# Mutating a nanobody against an Amycolatopsis DUF4440 domain-containing protein

Target sequence: MTTTESGTSSREADIEAIKQVIADFQYAHANQLVDEYMSLFKKDAIATMAGGKVLLGHDELIGHVRTAYARKSEGVSTYELVHLQFIRPDVAAVKLHQVHTSDTDDDLRNEGTPLWILTREEDGRWWLAATQNTPVLKD

Starting nanobody, numbered sequentially along the chain: QVQLQESGGGLVQPGGSLRLSCAASGSTSSINAMGWYRQAPGKQRELVAAIFSNGRTAYADSVKGRFTISRDNAKNTVYLQMNSLKPEDTAVYYCTAFVGSISKYYWGQGTQVTVSS

Co-folded model of the target and the binder:
């Protein structure tokens, strides 16, 4: 018998739900799906992009995302889970490793180390509350 | 590994309908999203429709209101119902499955859809 108790089973379900958010983010971003991308963020979510641009709330975030996706940038970003920490039972911090590459341009490669804060809300879902990405510099 | 098998393509008159099917096999429990891309001659592949594991769907603007993606979880199969077909829908349609844990897309072999009188 597995060592599942109510609390342990709930934690495992939360881990899988957070991994699902990461996967959905990756898919929406790679396919430039504005509505699907935005559906992962709380209405009052805050974000800082790799270049330092600060976006506060859905209106600023969706404006940025629409503009970014309209440029049809080359390449695909992947987001690998590095570490997941529960700050509270319904608050999680996620460290990711982001890599951006192109199949048609071998020189196009960028990396980042995002930090995400997610919260589980009354609907039982985990939502992006805050995101920040830090580019990895080559020295 | 995930294997994808498409079916349902063919030749149809403008205004007609087709239903594409895509059955997934292998490590299907890891699939986070399935969908359809298409590629016309001389054009880049484009996403047509997607369905996420939570049931949320997404569509390209050019097909909204005409195409419907759906899923049969018991069969690990997704369907694309294509109504009011136009010559501009002529393309090879590819089923895809995305596995987020390894950031990988799996692709079917493609099925031709031709809309012509």
């Amino acid at each position: 018998m597995t060592t599942t108790e109510s609390g342990t089973s709930s934690r495992e379900a939360d881990i899988e739900a957070i991994k699902q958010v990461i996967a959905d983010f990756q898919y929406a971003h790679a396919n430039q799906l504005v509505d699907e991308y935005m559906s992962l963020f709380k209405k009052d979510a805050i974000a800082t992009m790799a270049g330092g641009k600060v976006l506060l709330g859905h209106d600023e975030l969706i404006g940025h995302v629409r503009t970014a996706y309209a440029r049809k940038s080359e390449g695909v970003s992947t987001y690998e889970l590095v570490h997941l920490q529960f700050i509270r039972p319904d608050v999680a911090a996620v460290k990711l490793h982001q890599v951006h590459t192109s199949d048609t341009d071998d020189d196009l490669r960028n990396e980042g180390t995002p930090l995400w804060i997610l919260t589980r809300e009354e609907d039982g879902r985990w939502w992006l509350a805050a995101t920040q990405n830090t580019p990895v510099l080559k020295d | 590994q995930v294997q994808l098998q498409e079916s349902g393509g063919g030749l149809v008159q403008p205004g007609g309908s087709l239903r594409l099917s895509c059955a997934a096999s292998g490590s299907t429990s890891s699939i986070n999203a399935m969908g359809w891309y298409r590629q016309a001659p001389g054009k880049q592949r484009e996403l047509v429709a997607a369905i996420f594991s939570n049931g949320r769907t997404a569509y390209a603007d050019s097909v909204k209101g005409r195409f419907t993606i759906s899923r049969d979880n018991a069969k690990n199969t997704v369907y694309l119902q294509m109504n009011s077909l136009k010559p501009e829908d002529t393309a090879v349609y590819y089923c895809t499955a995305f596995v987020g844990s390894i950031s990988k897309y799996y692709w079917g072999q493609g099925t031709q859809v031709t809309v012509s009188s």

All structures and outcomes here came from computation, and none was measured in the lab.

## Y to M at position 105

The nanobody's Y105, in CDR3, lay against target Y27 and hydrogen-bonded to target N31. Methionine came out behind the starting design in the prediction, and the mutation was dropped. The variant could not be placed reliably on the target. Methionine has neither a ring nor a hydroxyl, so it probably could not replace either interaction.

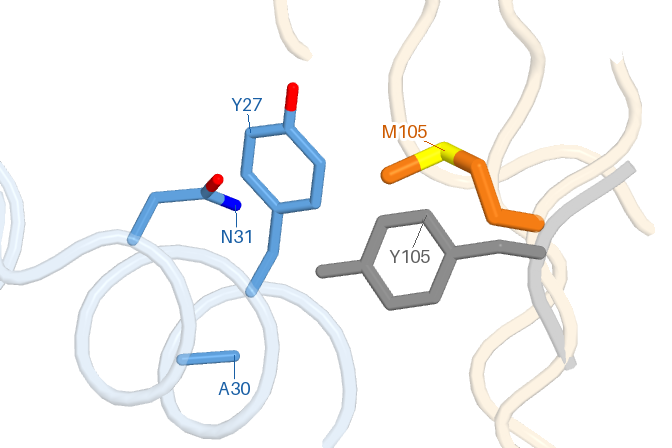
Y to M at position 105 near target Y27, A30 and N31, with the old side chain gray, the new one orange and target residues blue. In every panel, a dashed line is a polar contact in that particular model; the discussion ignores those that don't recur across predictions.

## N to S at position 32

In CDR1, N32 hydrogen-bonded to target Q20 and rested on A23. Serine was computed to be unfavorable, so the starting design remained the parent. S32 only grazed target Q20, A23 and D24. It was still polar, but apparently too short to keep the contacts that asparagine made.

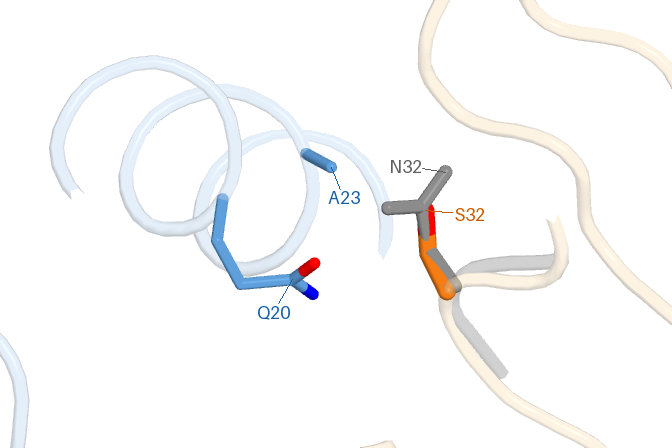
N to S at position 32, with target Q20 and A23.

## I to S at position 102

I102, in CDR3, had no persistent contact with the target. The serine variant came out ahead in the prediction and became the parent.

S102 had no persistent contact either, but the nanobody's R56 gained a hydrogen bond to the backbone of target D35, and its F98 reached target A23. A small polar residue may have let the loop settle differently, though the local contacts did not explain the gain.

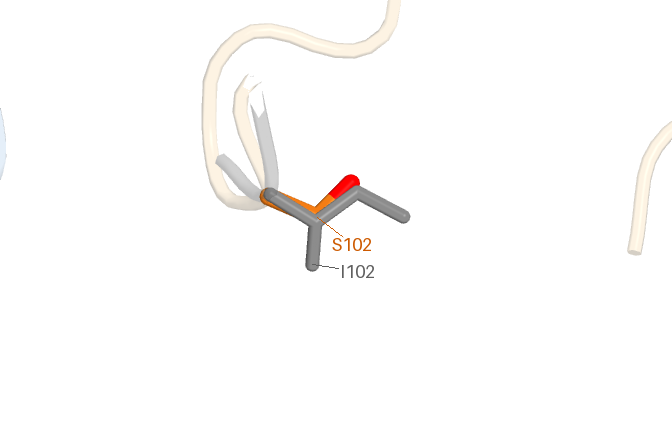
I to S at position 102, with no target residue near enough to draw.

## G to T at position 35 and R to S at position 56

G35, in CDR1, just brushed target Y27. R56, in CDR2, lay against target E36, formed a salt bridge with it and hydrogen-bonded to the backbone of D35. The pair was computed to be strongly unfavorable and was discarded.

No dependable binding arrangement emerged. Serine lacks arginine's reach and charge, while threonine may have crowded target Y27 where glycine left room. Either mutation, or both, could have been responsible.

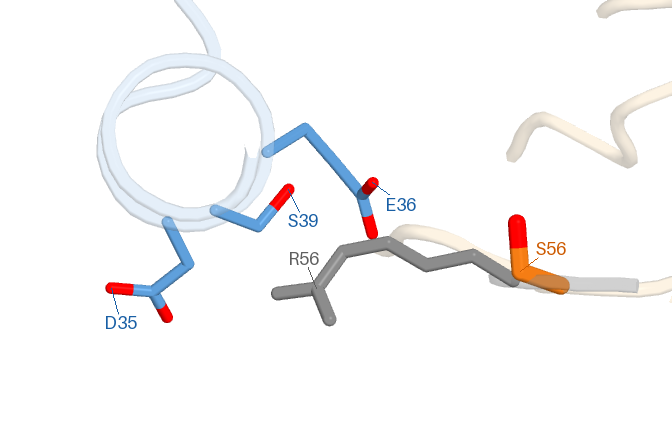
R to S at position 56, with target D35, E36 and S39.

## A to P at position 33 and F to M at position 98

A33, in CDR1, touched target Y27, and F98, in CDR3, sat against target A23, Q26 and Y27. This variant came out ahead in the prediction, and both mutations were carried forward.

P33 covered target A23, D24 and Y27, while M98 kept Q26 and Y27. Nearby, the nanobody's F52 gained target A28, and its S53 moved its hydrogen bond from target Q20 to D24 while still touching Q20. The nanobody's N32 lost target A23, and R56 lost its bond to target D35. Proline's ring and methionine's flexibility may have fitted this helix more closely, but neither was tested alone.

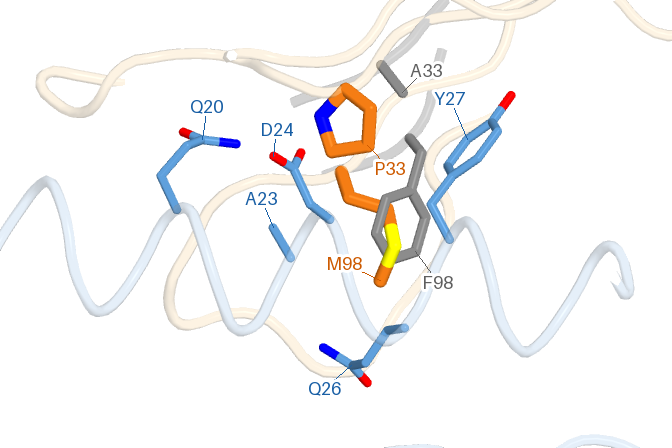
A to P at position 33 and F to M at position 98, with target Q20, A23, D24, Q26 and Y27.

## F to G at position 52

F52, in CDR2, spanned target D24, Y27, A28, L33 and E36. Glycine fell far behind in the prediction, and the parent was kept. The position of the nanobody on the target became uncertain. Removing the whole side chain likely left a hollow over a largely nonpolar patch.

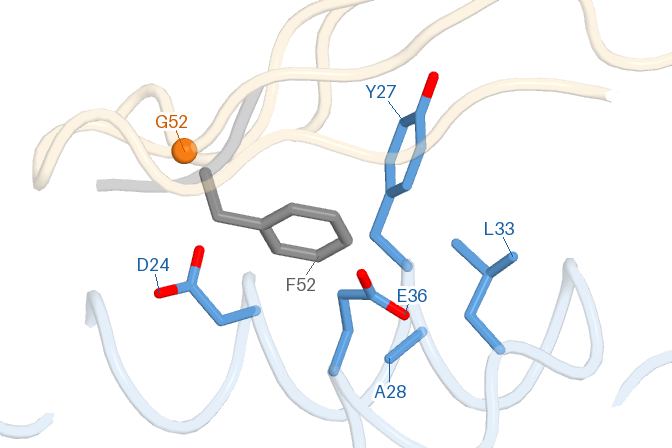
F to G at position 52, overlaid on the parent's pose, with target D24, Y27, A28, L33 and E36.

## A to M at position 50 and S to Y at position 102

A50, in CDR2, lay against target Y27, and the backbone of S102 by now hydrogen-bonded to target Q26. Together the mutations were computed to be highly unfavorable, and neither was retained.

The modelling gave no trustworthy complex. Both mutations added considerable bulk, so crowding was a plausible cause, but it could not be assigned to one position.

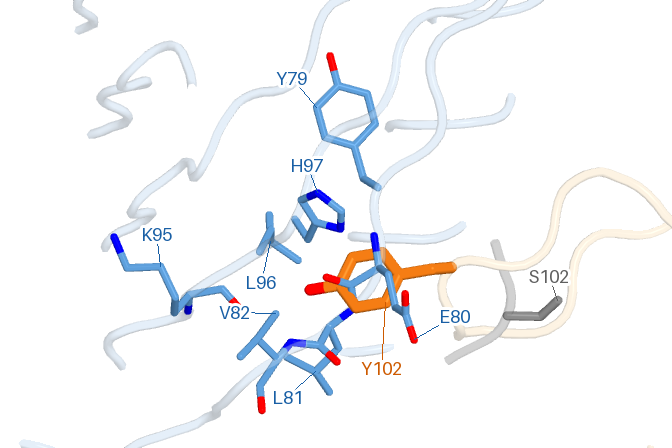
S to Y at position 102, overlaid on the parent's pose, with target Y79 to V82 and K95 to H97.

## S to T at position 53

S53, in CDR2, touched target Q20 and hydrogen-bonded to D24. Threonine was computed to be favorable, making this variant the new parent.

T53 kept both interactions, fitted against target D24 and added a backbone hydrogen bond to it. Threonine preserves the hydroxyl and adds a methyl group, which probably filled a little space and steadied the loop beside the aspartate.

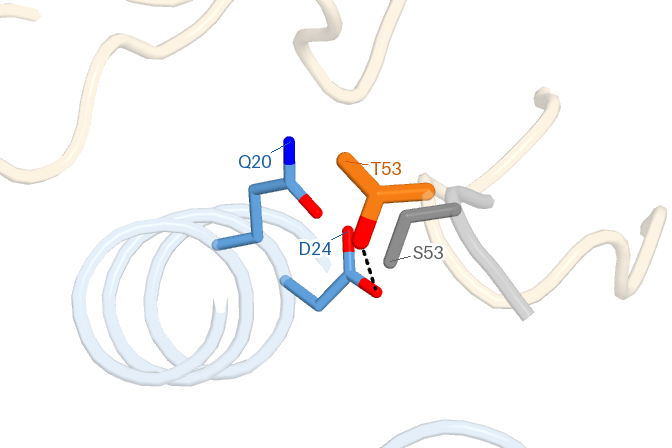
S to T at position 53, with target Q20 and D24.

## S to E at position 101

S101, in CDR3, rested against target K19. Glutamate came out well behind in the prediction and was not adopted.

Although glutamate could in principle pair with lysine, E101 made only glancing contact with target K19. The nanobody's Y37 also lost its close fit against target N31, and Y105 lost target A30. The longer, charged side chain may have shifted the nanobody, perhaps through repulsion from nearby target E16.

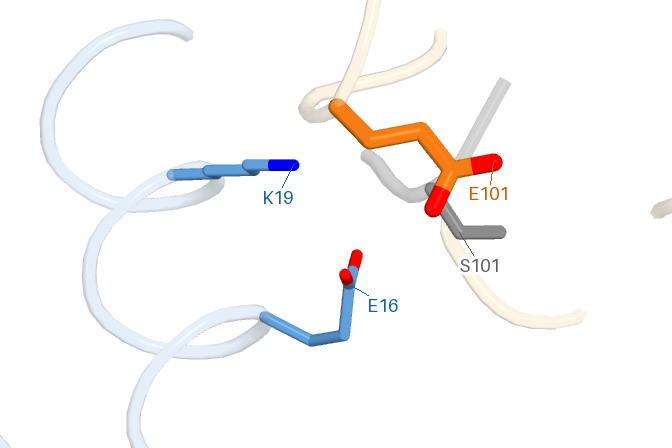
S to E at position 101, with the parent overlaid on the new pose, beside target E16 and K19.

## F to H at position 52

The nanobody's F52 still covered target D24, Y27, A28, L33 and E36. Histidine was computed to be very unfavorable, so phenylalanine stayed. The variant had no well-defined placement. A ring alone was evidently insufficient, probably because histidine is smaller and more polar than this patch prefers.

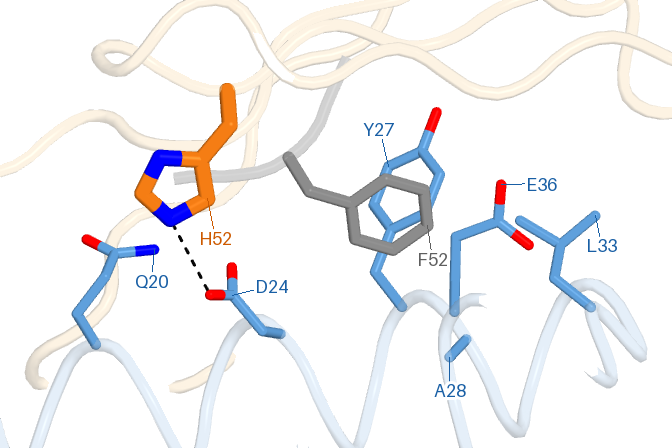
F to H at position 52, with target Q20, D24, Y27, A28, L33 and E36.

## F to L at position 52 and M to F at position 98

This variant replaced F52 on that same patch and restored the original phenylalanine at position 98, where methionine touched target Q26 and Y27. It came out far behind in the prediction and was set aside.

Its binding mode was unresolved. Leucine may have underfilled the patch, and F98 may have fitted poorly alongside P33, but the effects could not be separated.

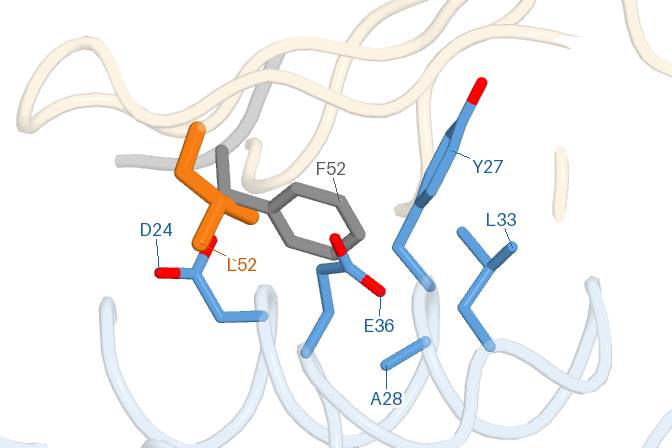
F to L at position 52, overlaid on the parent's pose, with target D24, Y27, A28, L33 and E36.

## F to A at position 52

Here a methyl group replaced the ring that lay across target D24, Y27, A28, L33 and E36. The prediction put alanine far behind the parent, which was retained. Again, no reliable complex was found. Alanine is nonpolar but presumably much too small to bridge these residues.

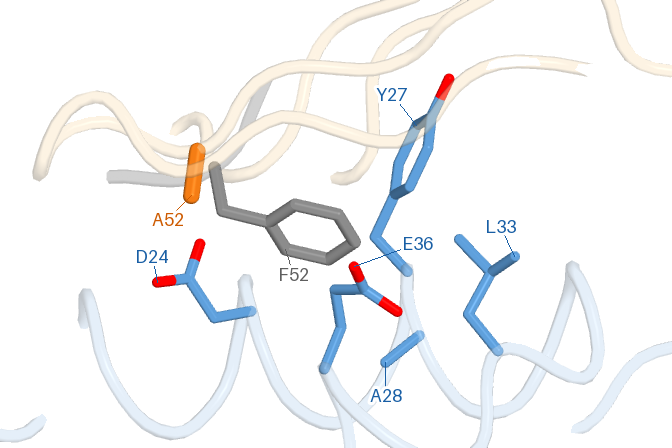
F to A at position 52, overlaid on the parent's pose, with target D24, Y27, A28, L33 and E36.

## F to L at position 52 and T to S at position 53

F52 occupied its patch around target Y27, while T53 touched target Q20 and D24 and hydrogen-bonded to the latter. The double mutation was computed to be unfavorable, though less severely than the other position 52 variants, and the parent stood.

L52 kept target D24, Y27 and E36 but missed A28 and L33. S53 held the hydrogen bonds but no longer fitted closely against D24. Leucine seemed a partial substitute for the ring, although serine, already behind threonine in the earlier comparison, may have contributed to the loss.

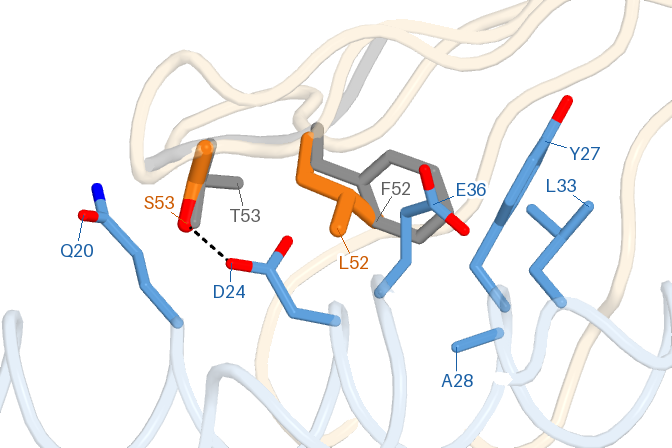
F to L at position 52 and T to S at position 53, with target Q20, D24, Y27, A28, L33 and E36.

## S to Y at position 103

S103, in CDR3, sat against T78 on a target strand. Tyrosine was computed to be strongly unfavorable and was left out. The variant could not be positioned with confidence, possibly because the large ring had no room between that strand and the neighboring helix.

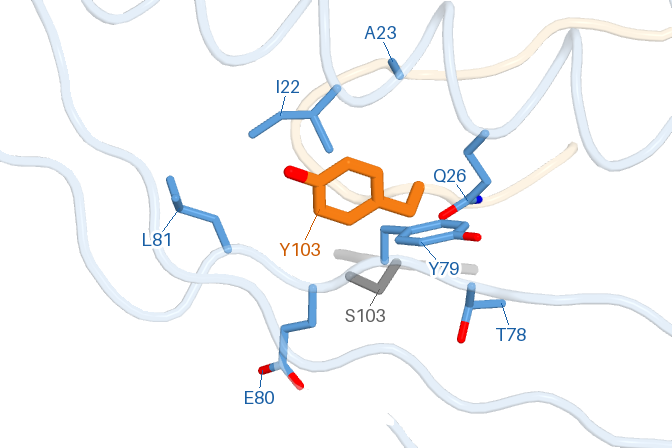
S to Y at position 103, with target I22, A23, Q26 and T78 to L81.

## S to V at position 29

S29, in CDR1, only skimmed target E16. Valine came out about level in the prediction, and the parent was kept. V29 skimmed the same residue, suggesting that this peripheral position mattered little.

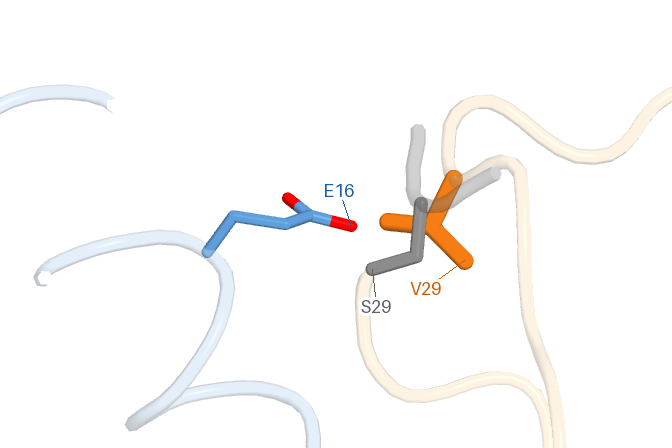
S to V at position 29, with target E16.

## The resulting design and what the target wants

The best design carried A to P at position 33, S to T at position 53, F to M at position 98 and I to S at position 102. It came out far ahead of the start in the prediction, with a confidently modelled interface.

Final sequence: QVQLQESGGGLVQPGGSLRLSCAASGSTSSINPMGWYRQAPGKQRELVAAIFTNGRTAYADSVKGRFTISRDNAKNTVYLQMNSLKPEDTAVYYCTAMVGSSSKYYWGQGTQVTVSS

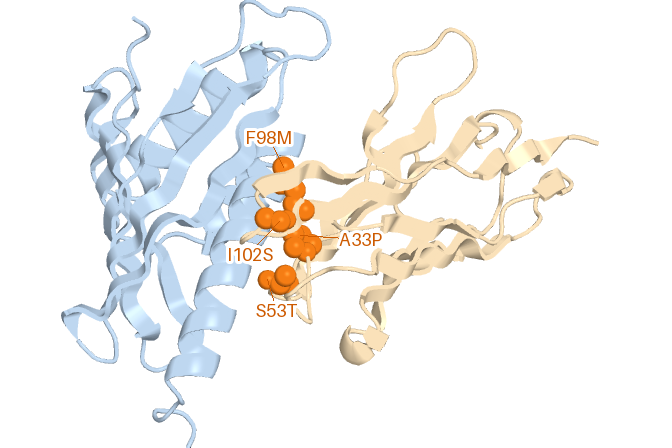
The final complex, with the target pale blue, the nanobody pale orange and the mutated side chains as orange spheres.

The predictions favored a large, nonpolar aromatic at nanobody position 52, covering target D24, Y27, A28, L33 and E36. Every variant that replaced this phenylalanine fell behind. Next to it, they favored threonine at position 53 for a close, hydrogen-bonded fit to target D24.

Target Y27 was the other focus. The nanobody's P33 and M98, favored as a pair, lay against it, and G35 and T96 hydrogen-bonded to it. Tyrosine was preferred to methionine at position 105, where it joined framework Y37 in bonding to target N31. The nanobody's L47 and A58 added nonpolar contact with target L33.

The predictions also favored small serines at positions 101 to 103 and asparagine over serine at position 32. They argued against glutamate at 101 and tyrosine at 103. More tentatively, since these mutations came only in pairs, they argued against enlarging G35 or A50, putting tyrosine at 102 or shortening R56.